Target, the transcriptional repressor NrdR from Actinomycetes (possibly one domain of it): MHCPFCRHPDSRVVDSRETDEGQAIRRRRSCPECGRRFTTVETAVLAVVKRSGVTEPFSREKVIRGVRRSCQGRQVDDDALNVLAQKVEDAVRGLGTPEIPSHEVGLAILGRCANWMRSPT

Starting binder, a 63-residue minibinder: QKPSKEARKIVKYILESSKGDFIYILSVKEEDGLLYVEFLYRKNGLLIKKTYIIDKEDYEKAQ

This is the structural model for those sequences.
């Protein structure tokens, strides 16, 4: 890994720990050229692939914003939105693939908030 | 807040060293004497969120 200070191509790991229940790796690194140290944290994230082919990270905040817009004119509790977003994330992670088509996110949302976005007829 | 000129140089170096696998920057912020640079890149087919945490004294000396 390149040093962010002097661009030396080979920074040395001097400490490495798993954090966030094993989902993140924190490393302390040292540059042999300039002697400076820095920390990196790496986390594998769910990739959402749009129909355009663009890849972005799954975001609970984007789920909340999208649901709030779809519920225009209805009162929706913020705590209920946070719970919904967590349930959507859990469902998407449960698909077991590292890349998720954006329509699968939409299906998970609809399956959990249909009553909020429209009344049953 | 806008990152300092010193911080922008470090961000530039981080992005250049991530060439080919870099997707985009999520955030750059300076807080409590630390610089945080968070970005996305792809490694072995996985999307990785990577955060550099750098002491302000260290990146100010990089000039």
């Amino acid at each position: 890994m390149h040093c962010p200070f002097c661009r030396h191509p080979d920074s040395r790991v001097v400490d490495s720990r798993e954090t966030d229940e094993g989902q993140a790796i924190r490393r302390r690194r040292s540059c042999p050229e300039c002697g400076r140290r820095f920390t990196t944290v790496e986390t594998a994230v769910l990739a959402v692939v749009k129909r355009s082919g663009v890849t972005e990270p799954f975001s609970r905040e984007k789920v909340i914003r999208g649901v709030r817009r779809s519920c225009q004119g209805r009162q929706v509790d913020d705590d209920a939105l946070n719970v919904l977003a967590q349930k959507v994330e859990d469902a998407v992670r449960g698909l077991g693939t590292p890349e998720i088509p954006s329509h699968e996110v939409g299906l998970a949302i609809l399956g959990r908030c249909a009553n909020w976005m429209r009344s049953p007829t | 807040q806008k990152p300092s000129k010193e911080a922008r140089k470090i961000v530039k170096y981080i992005l250049e060293s991530s060439k080919g696998d870099f997707i985009y920057i999520l955030s750059v912020k300076e807080e409590d004497g630390l610089l945080y640079v968070e970005f996305l890149y792809r490694k072995n087919g996985l999307l990785i969120k990577k955060t550099y945490i750098i002491d302000k004294e260290d990146y100010e000396k990089a000039q």

The binder's third strand paired with the target strand running from T39 to V45, while its two helices lay against the target's N-terminal loop, around P4 and F5. All structures and binding outcomes here are computational predictions, and none was measured. Each round was compared with the baseline, the best design up to that point.

## Round 1

The edits were E to Q at position 16, G to Y at 45 and Y to F at 52. E16 had formed a salt bridge with target R7, G45 had no steady contact, and Y52 lay against target P4, F38 and T40.

The modelled interaction held level, and the baseline stayed. Q16 only grazed R7, Y45 found no partner, and F52 added target M1. Neither the salt bridge nor the tyrosine hydroxyl appeared essential.

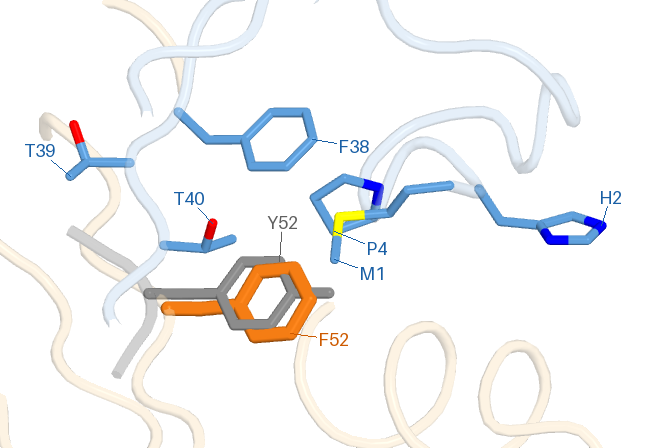
Y to F at 52 near target M1, P4, F38 and T40, with the old side chain gray, the new one orange and the target blue. These views use one predicted model apiece and draw its polar contacts as dashes; the text follows the consensus of the predictions, so the two can differ.

## Round 2

This round changed Y to L at position 52 and A to Y at 62, where the alanine had touched target F5.

No clear change in the modelled interaction followed, so neither edit was kept. L52 traded target T40 for M1, and Y62 added target R36. Position 52 seemed to tolerate a nonaromatic hydrophobe.

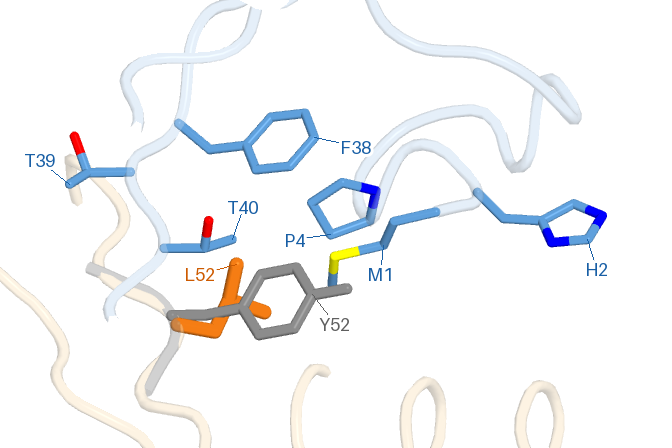
Y to L at 52 near target M1, P4, F38 and T40.

## Round 3

The edits were K to D at position 12, Y to D at 52 and D to E at 58. K12 had no steady contact, Y52 covered target P4 and F38, and D58 touched target F5 and hydrogen-bonded to target R36 through backbone.

The modelled interaction became much weaker, and the variant was dropped. It could not be placed reliably on the target. Burying a carboxylate in the nonpolar patch at 52 was a plausible cause, though not an isolated one.

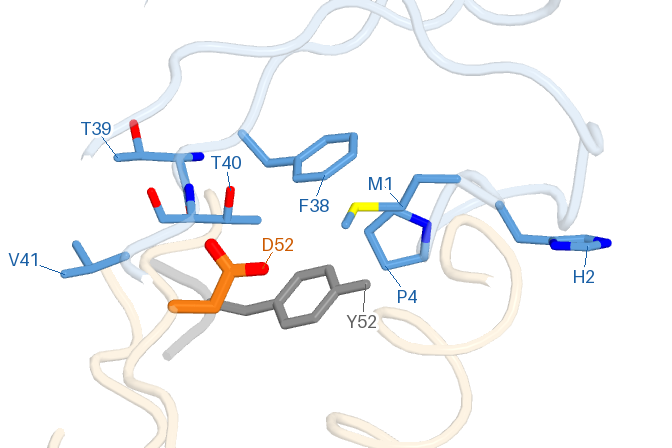
Y to D at 52, overlaid on the earlier design's pose, near target P4, F38 and T40.

## Round 4

This round changed Y to F at position 13, S to D at 17 and L to M at 47. Y13 had touched target P4, F5 and R7, S17 target H2, and L47 target V45 and A47.

The modelled interaction got stronger, and all three edits entered the baseline. F13 left F5 and gained target H2 and C3, D17 hydrogen-bonded to H2, and M47 kept the leucine's contacts. A better fit around H2 may have outweighed the contacts lost by binder I10 and I14.

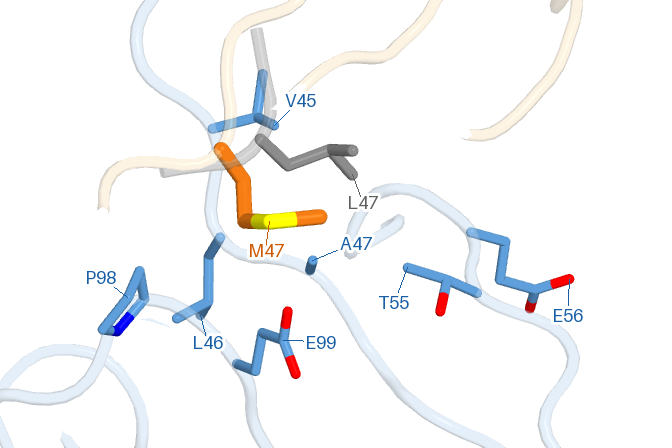
L to M at 47 near target V45 and A47.

## Round 5

The edits were M to F at position 47 and K to L at 49. M47 had rested on target V45 and A47, and K49 paired with target T43 through the backbone.

A weaker modelled interaction left the baseline in place. F47 added target P98 and E99, and L49 reached V45, but binder F13 lost target H2 and C3. That distant loss may have outweighed the local gains.

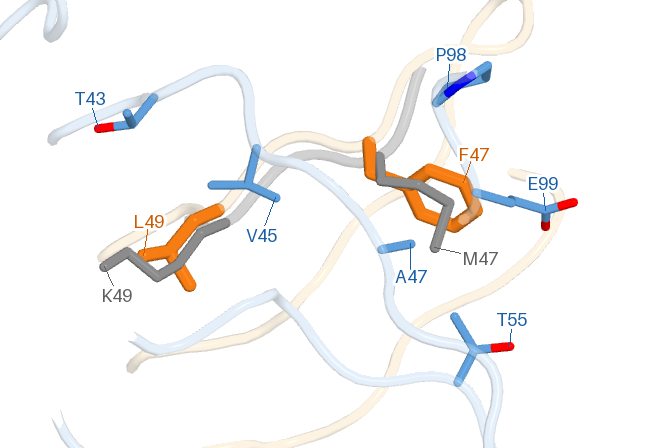
M to F at 47 and K to L at 49 near target T43, V45, A47 and P98.

## Round 6

This round changed F to T at position 13, Y to W at 41 and D to R at 58. F13 had spanned target H2, C3, P4 and R7, Y41 hydrogen-bonded to target E42, and D58 touched target F5.

The modelled interaction weakened, and the edits were discarded. T13 reached only P4 and R7, W41 lost the hydrogen bond, and R58 left F5 while making a backbone hydrogen bond to target R36. Any of these losses could have contributed.

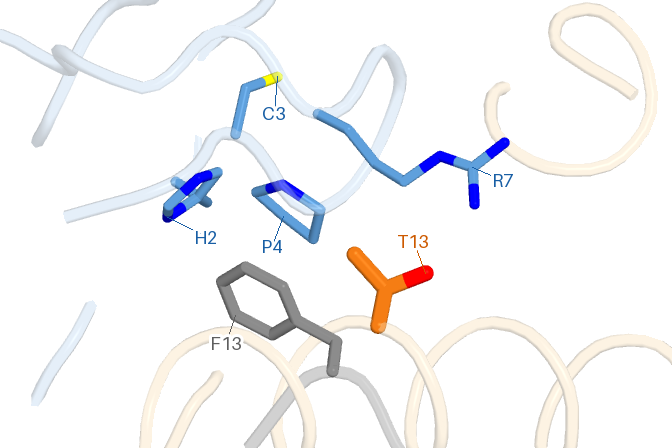
F to T at 13 near target H2, C3, P4 and R7.

## Round 7

The edits were F to L at position 13, I to L at 48 and I to M at 53. F13 had covered the target's N-terminal loop, I48 touched target E42 and A44, and I53 lay on target T39.

The baseline stayed, as the modelled interaction got weaker. L13 lost target H2 and C3, L48 lost E42, and M53 kept T39. Hydrophobicity at 13 apparently did not replace the reach of a ring.

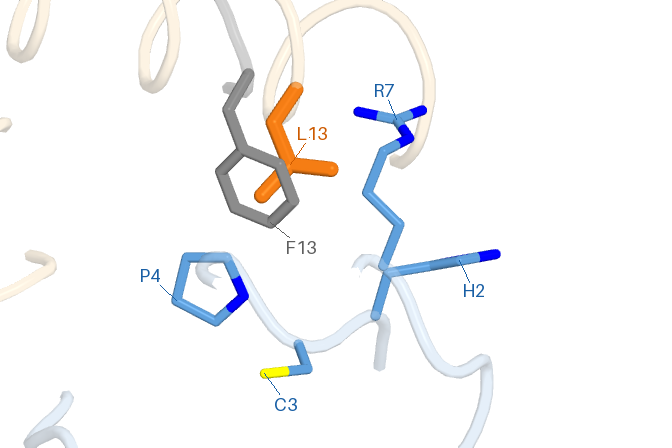
F to L at 13 near target H2, C3, P4 and R7.

## Round 8

This round changed L to R at position 40 and M to F at 47. L40 had only brushed target V45, while M47 sat on target V45 and A47.

The modelled interaction was essentially unchanged, and neither edit carried forward. R40 met target P57 and F47 spread over target T55 to P57, but binder Y41 and I48 lost target E42. Gains and losses may have cancelled.

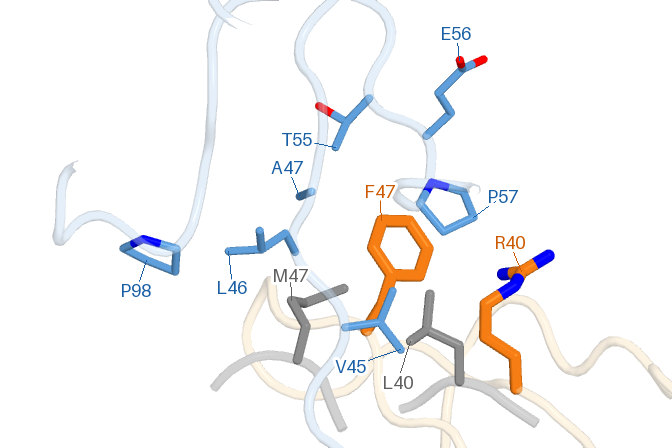
M to F at 47 and L to R at 40 near target V45, A47 and T55 to P57.

## Round 9

The edits were Y to N at position 24 and D to E at 58. Y24 had skimmed target T55 to P57, and D58 touched target F5.

This pair strengthened the modelled interaction and joined the baseline. N24 hydrogen-bonded to the T55 backbone, and E58 kept F5 while forming a salt bridge with target R36, probably thanks to its extra methylene. Either could have driven the gain. E58's presence here also pointed to the other edits as the trouble in round 3.

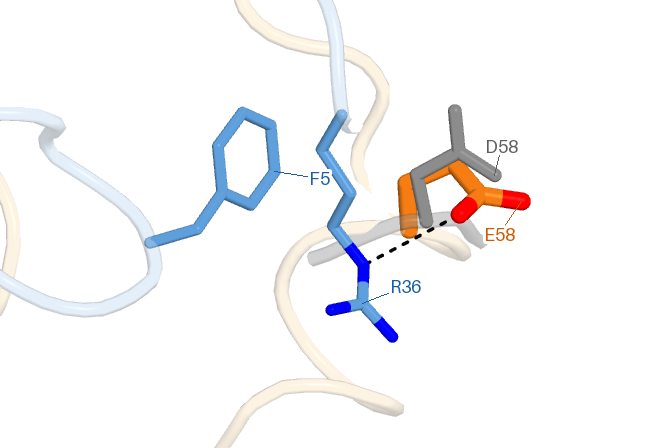
D to E at 58 near target F5 and R36.

## Round 10

This round changed I to Q at position 23, L to Y at 40 and T to I at 51. I23 had touched target T55, L40 target T55 to P57, and T51 paired with the backbone of target V41.

The modelled interaction came out weaker, so the baseline stood. I51 added packing on V41, but Q23 lost contact, Y40 shifted to target V45 and P57, and binder N24 lost its hydrogen bond. Letting go of T55 was the likely cost.

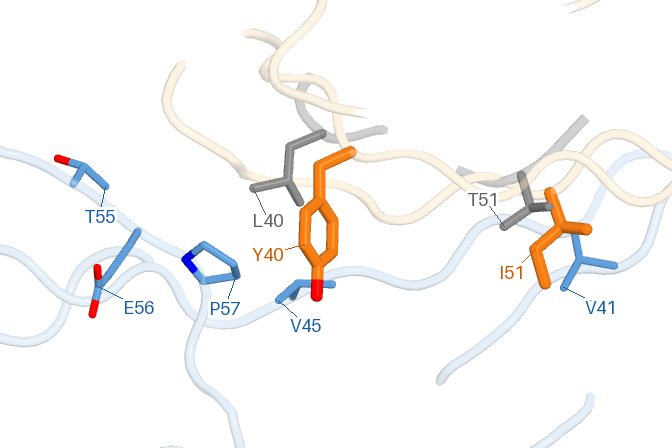
L to Y at 40 and T to I at 51 near target V41, V45, T55 and P57.

## Round 11

The edits were L to E at position 26 and Y to D at 41. L26 had rested on target P57, and Y41 hydrogen-bonded to target E42.

These weakened the modelled interaction and were not kept. Neither acid held a steady contact, and binder I23, N24 and L40 all lost target T55. Carboxylates probably suited neither the nonpolar proline nor the like-charged E42.

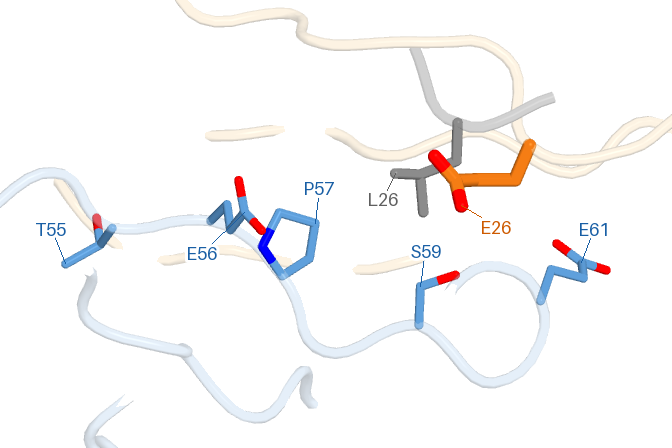
L to E at 26 near target T55, E56 and P57.

## Round 12

This round changed F to Q at position 13, G to L at 45 and E to R at 58. F13 had covered target H2 to P4 and R7, G45 grazed target P98, and E58 engaged target F5 and R36.

The modelled interaction got weaker, and the baseline remained. Q13 kept only R7, L45 gained nothing, and R58 scarcely reached R36. Losing the ring and turning a salt bridge into a like-charged pair probably both hurt.

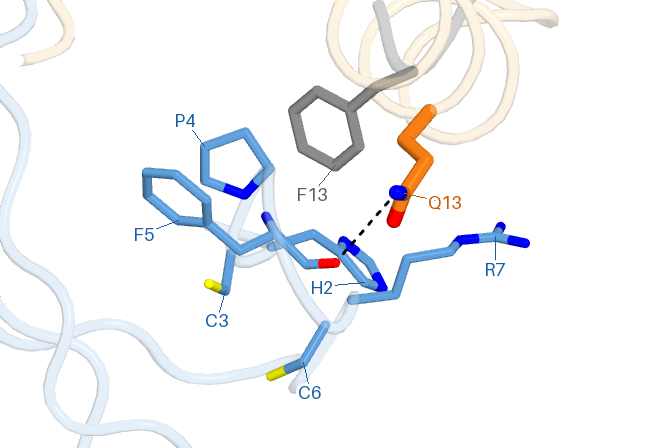
F to Q at 13 near target H2, C3, P4 and R7.

## Round 13

The edits were K to R at position 50 and Y to F at 59. K50 had touched target T40 and formed a salt bridge with target E42, and Y59 lay on target F5.

With the modelled interaction about the same, the baseline stayed. R50 kept the bridge and added target M1, while F59 still touched F5. Both swaps preserved the chemistry that seemed to matter.

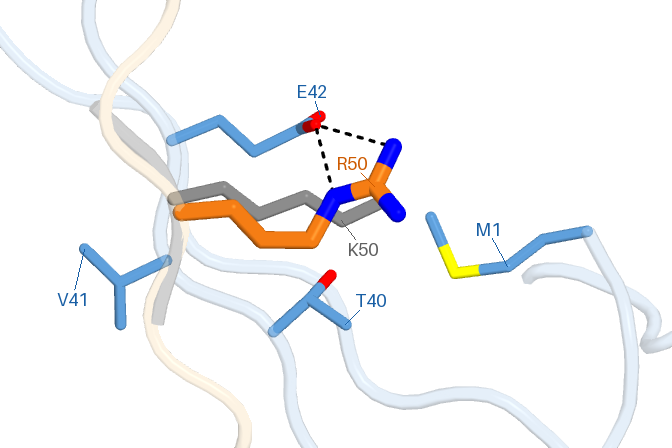
K to R at 50 near target M1, T40 and E42.

## Round 14

This round changed K to V at position 49 and K to R at 50. K49 had paired with and leaned on target T43, and K50 engaged target T40 and E42.

A stronger modelled interaction made this the new baseline. V49 kept the backbone pairing and packed against target V45 and P57, and R50 again added target M1. Since R50 had brought no clear gain in round 13, valine was the likelier contributor. Its compact, β-branched shape suits a strand, and leucine in round 5 had not reached P57.

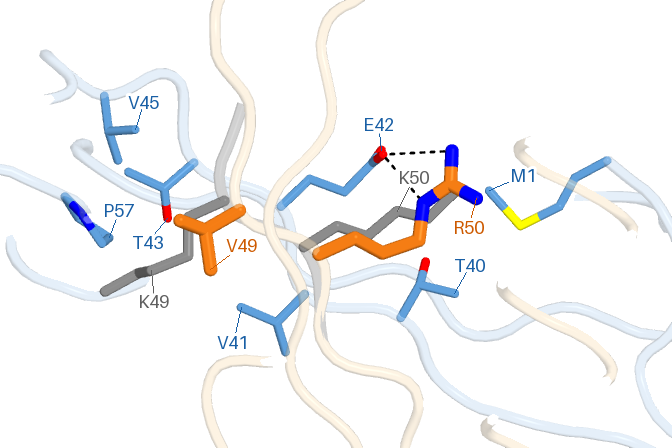
K to V at 49 and K to R at 50 near target M1, E42, V45 and P57.

## Round 15

The edits were I to L at position 53 and E to Y at 58. I53 had lain on target T39, and E58 touched target F5 and bridged to target R36.

The modelled interaction weakened, and both were set aside. L53 kept T39, and Y58 touched target F5, R36 and R37 without a salt bridge. Binder F13 also lost target H2 and C3. Extra packing apparently could not repay these losses.

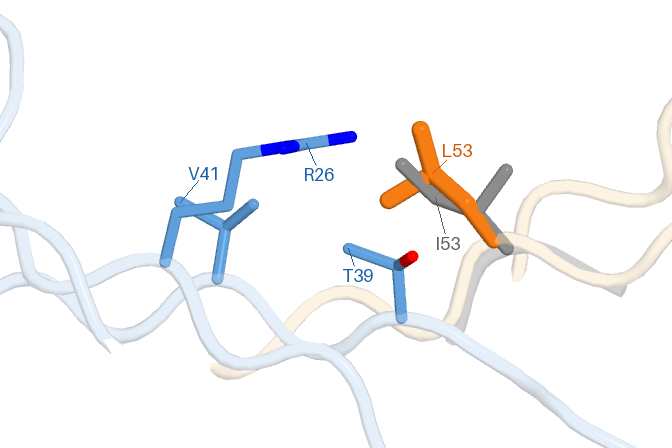
I to L at 53 near target R26, T39 and V41.

## Round 16

This round changed M to K at position 47 and I to L at 48. M47 had touched target V45, A47, P98 and E99, and I48 target E42.

The result was a weaker modelled interaction, and the baseline held. K47 gave up packing on V45 and P98 and bridged to E99, while binder R42 lost its own bridge there. L48 moved to target A44. The design seemingly sacrificed nonpolar contact merely to swap salt bridges.

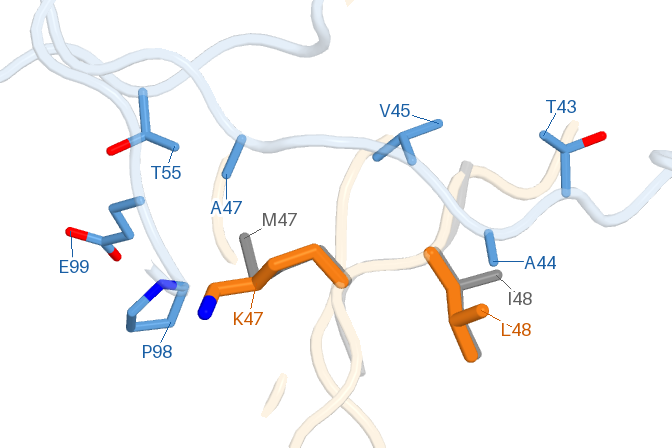
M to K at 47 and I to L at 48 near target A44, V45, P98 and E99.

## Round 17

The edits were D to S at position 17, R to K at 50 and I to Q at 54. D17 had hydrogen-bonded to target H2, R50 engaged target M1, T40 and E42, and I54 covered target P4 and F5.

The modelled interaction got much weaker, and the edits were dropped. S17 lost H2, K50 lost M1, Q54 lost P4, and binder E58 lost its bridge to target R36. Because S17 and K50 had served in earlier baselines, the polar Q54 was the main suspect.

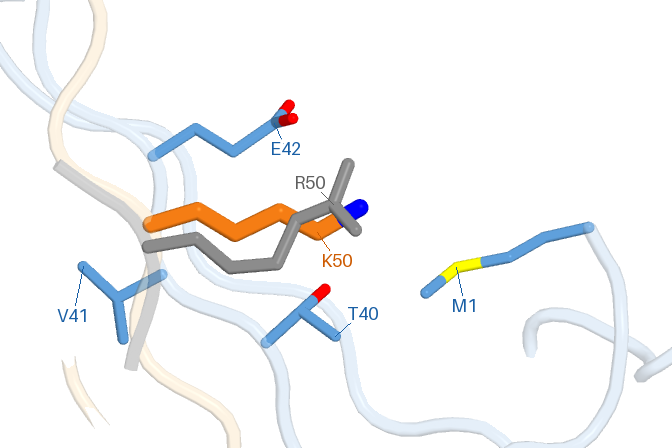
R to K at 50 near target M1, T40 and E42.

## The final design and what the target favors

The best design came from round 14: QKPSKEARKIVKFILEDSKGDFINILSVKEEDGLLYVEFLYRKNGLMIVRTYIIDKEEYEKAQ

It carried F13, D17, N24, M47, V49, R50 and E58, and its modelled interaction was much stronger than the starting binder's.

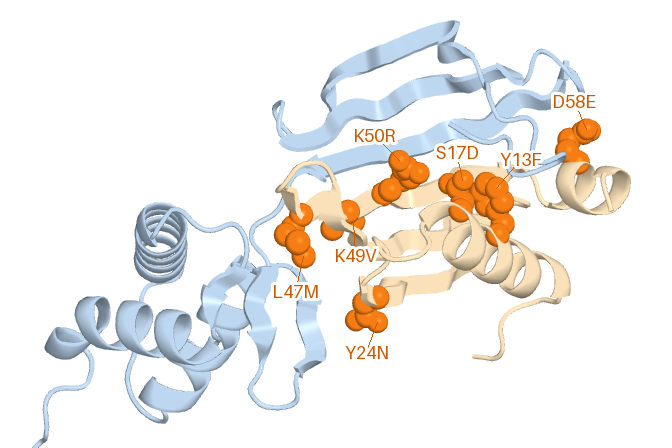
The final complex, with the target pale blue, the binder pale orange and side chains that differ from the start as orange spheres.

The predictions favored a binder strand paired with target T39 to V45 through positions 47, 49, 51 and 53, with a nonpolar residue such as methionine at 47 and a compact valine at 49. At the target's N-terminal loop, they favored an aromatic ring at 13 and hydrophobes at 52, 54 and 59. Binder I23, L26 and L40 supplied further nonpolar cover over target T55 to P57.

The favored polar residues each had a specific partner: aspartate at 17 for target H2, asparagine at 24 for the target T55 backbone, tyrosine at 41 and lysine or arginine at 50 for target E42, and glutamate at 58 for target R36.

The predictions disfavored losing the ring at 13, putting charged or polar groups at 26, 47, 52 or 54, and placing arginine at 58. Because edits always came in groups, these preferences remained inferences about individual positions.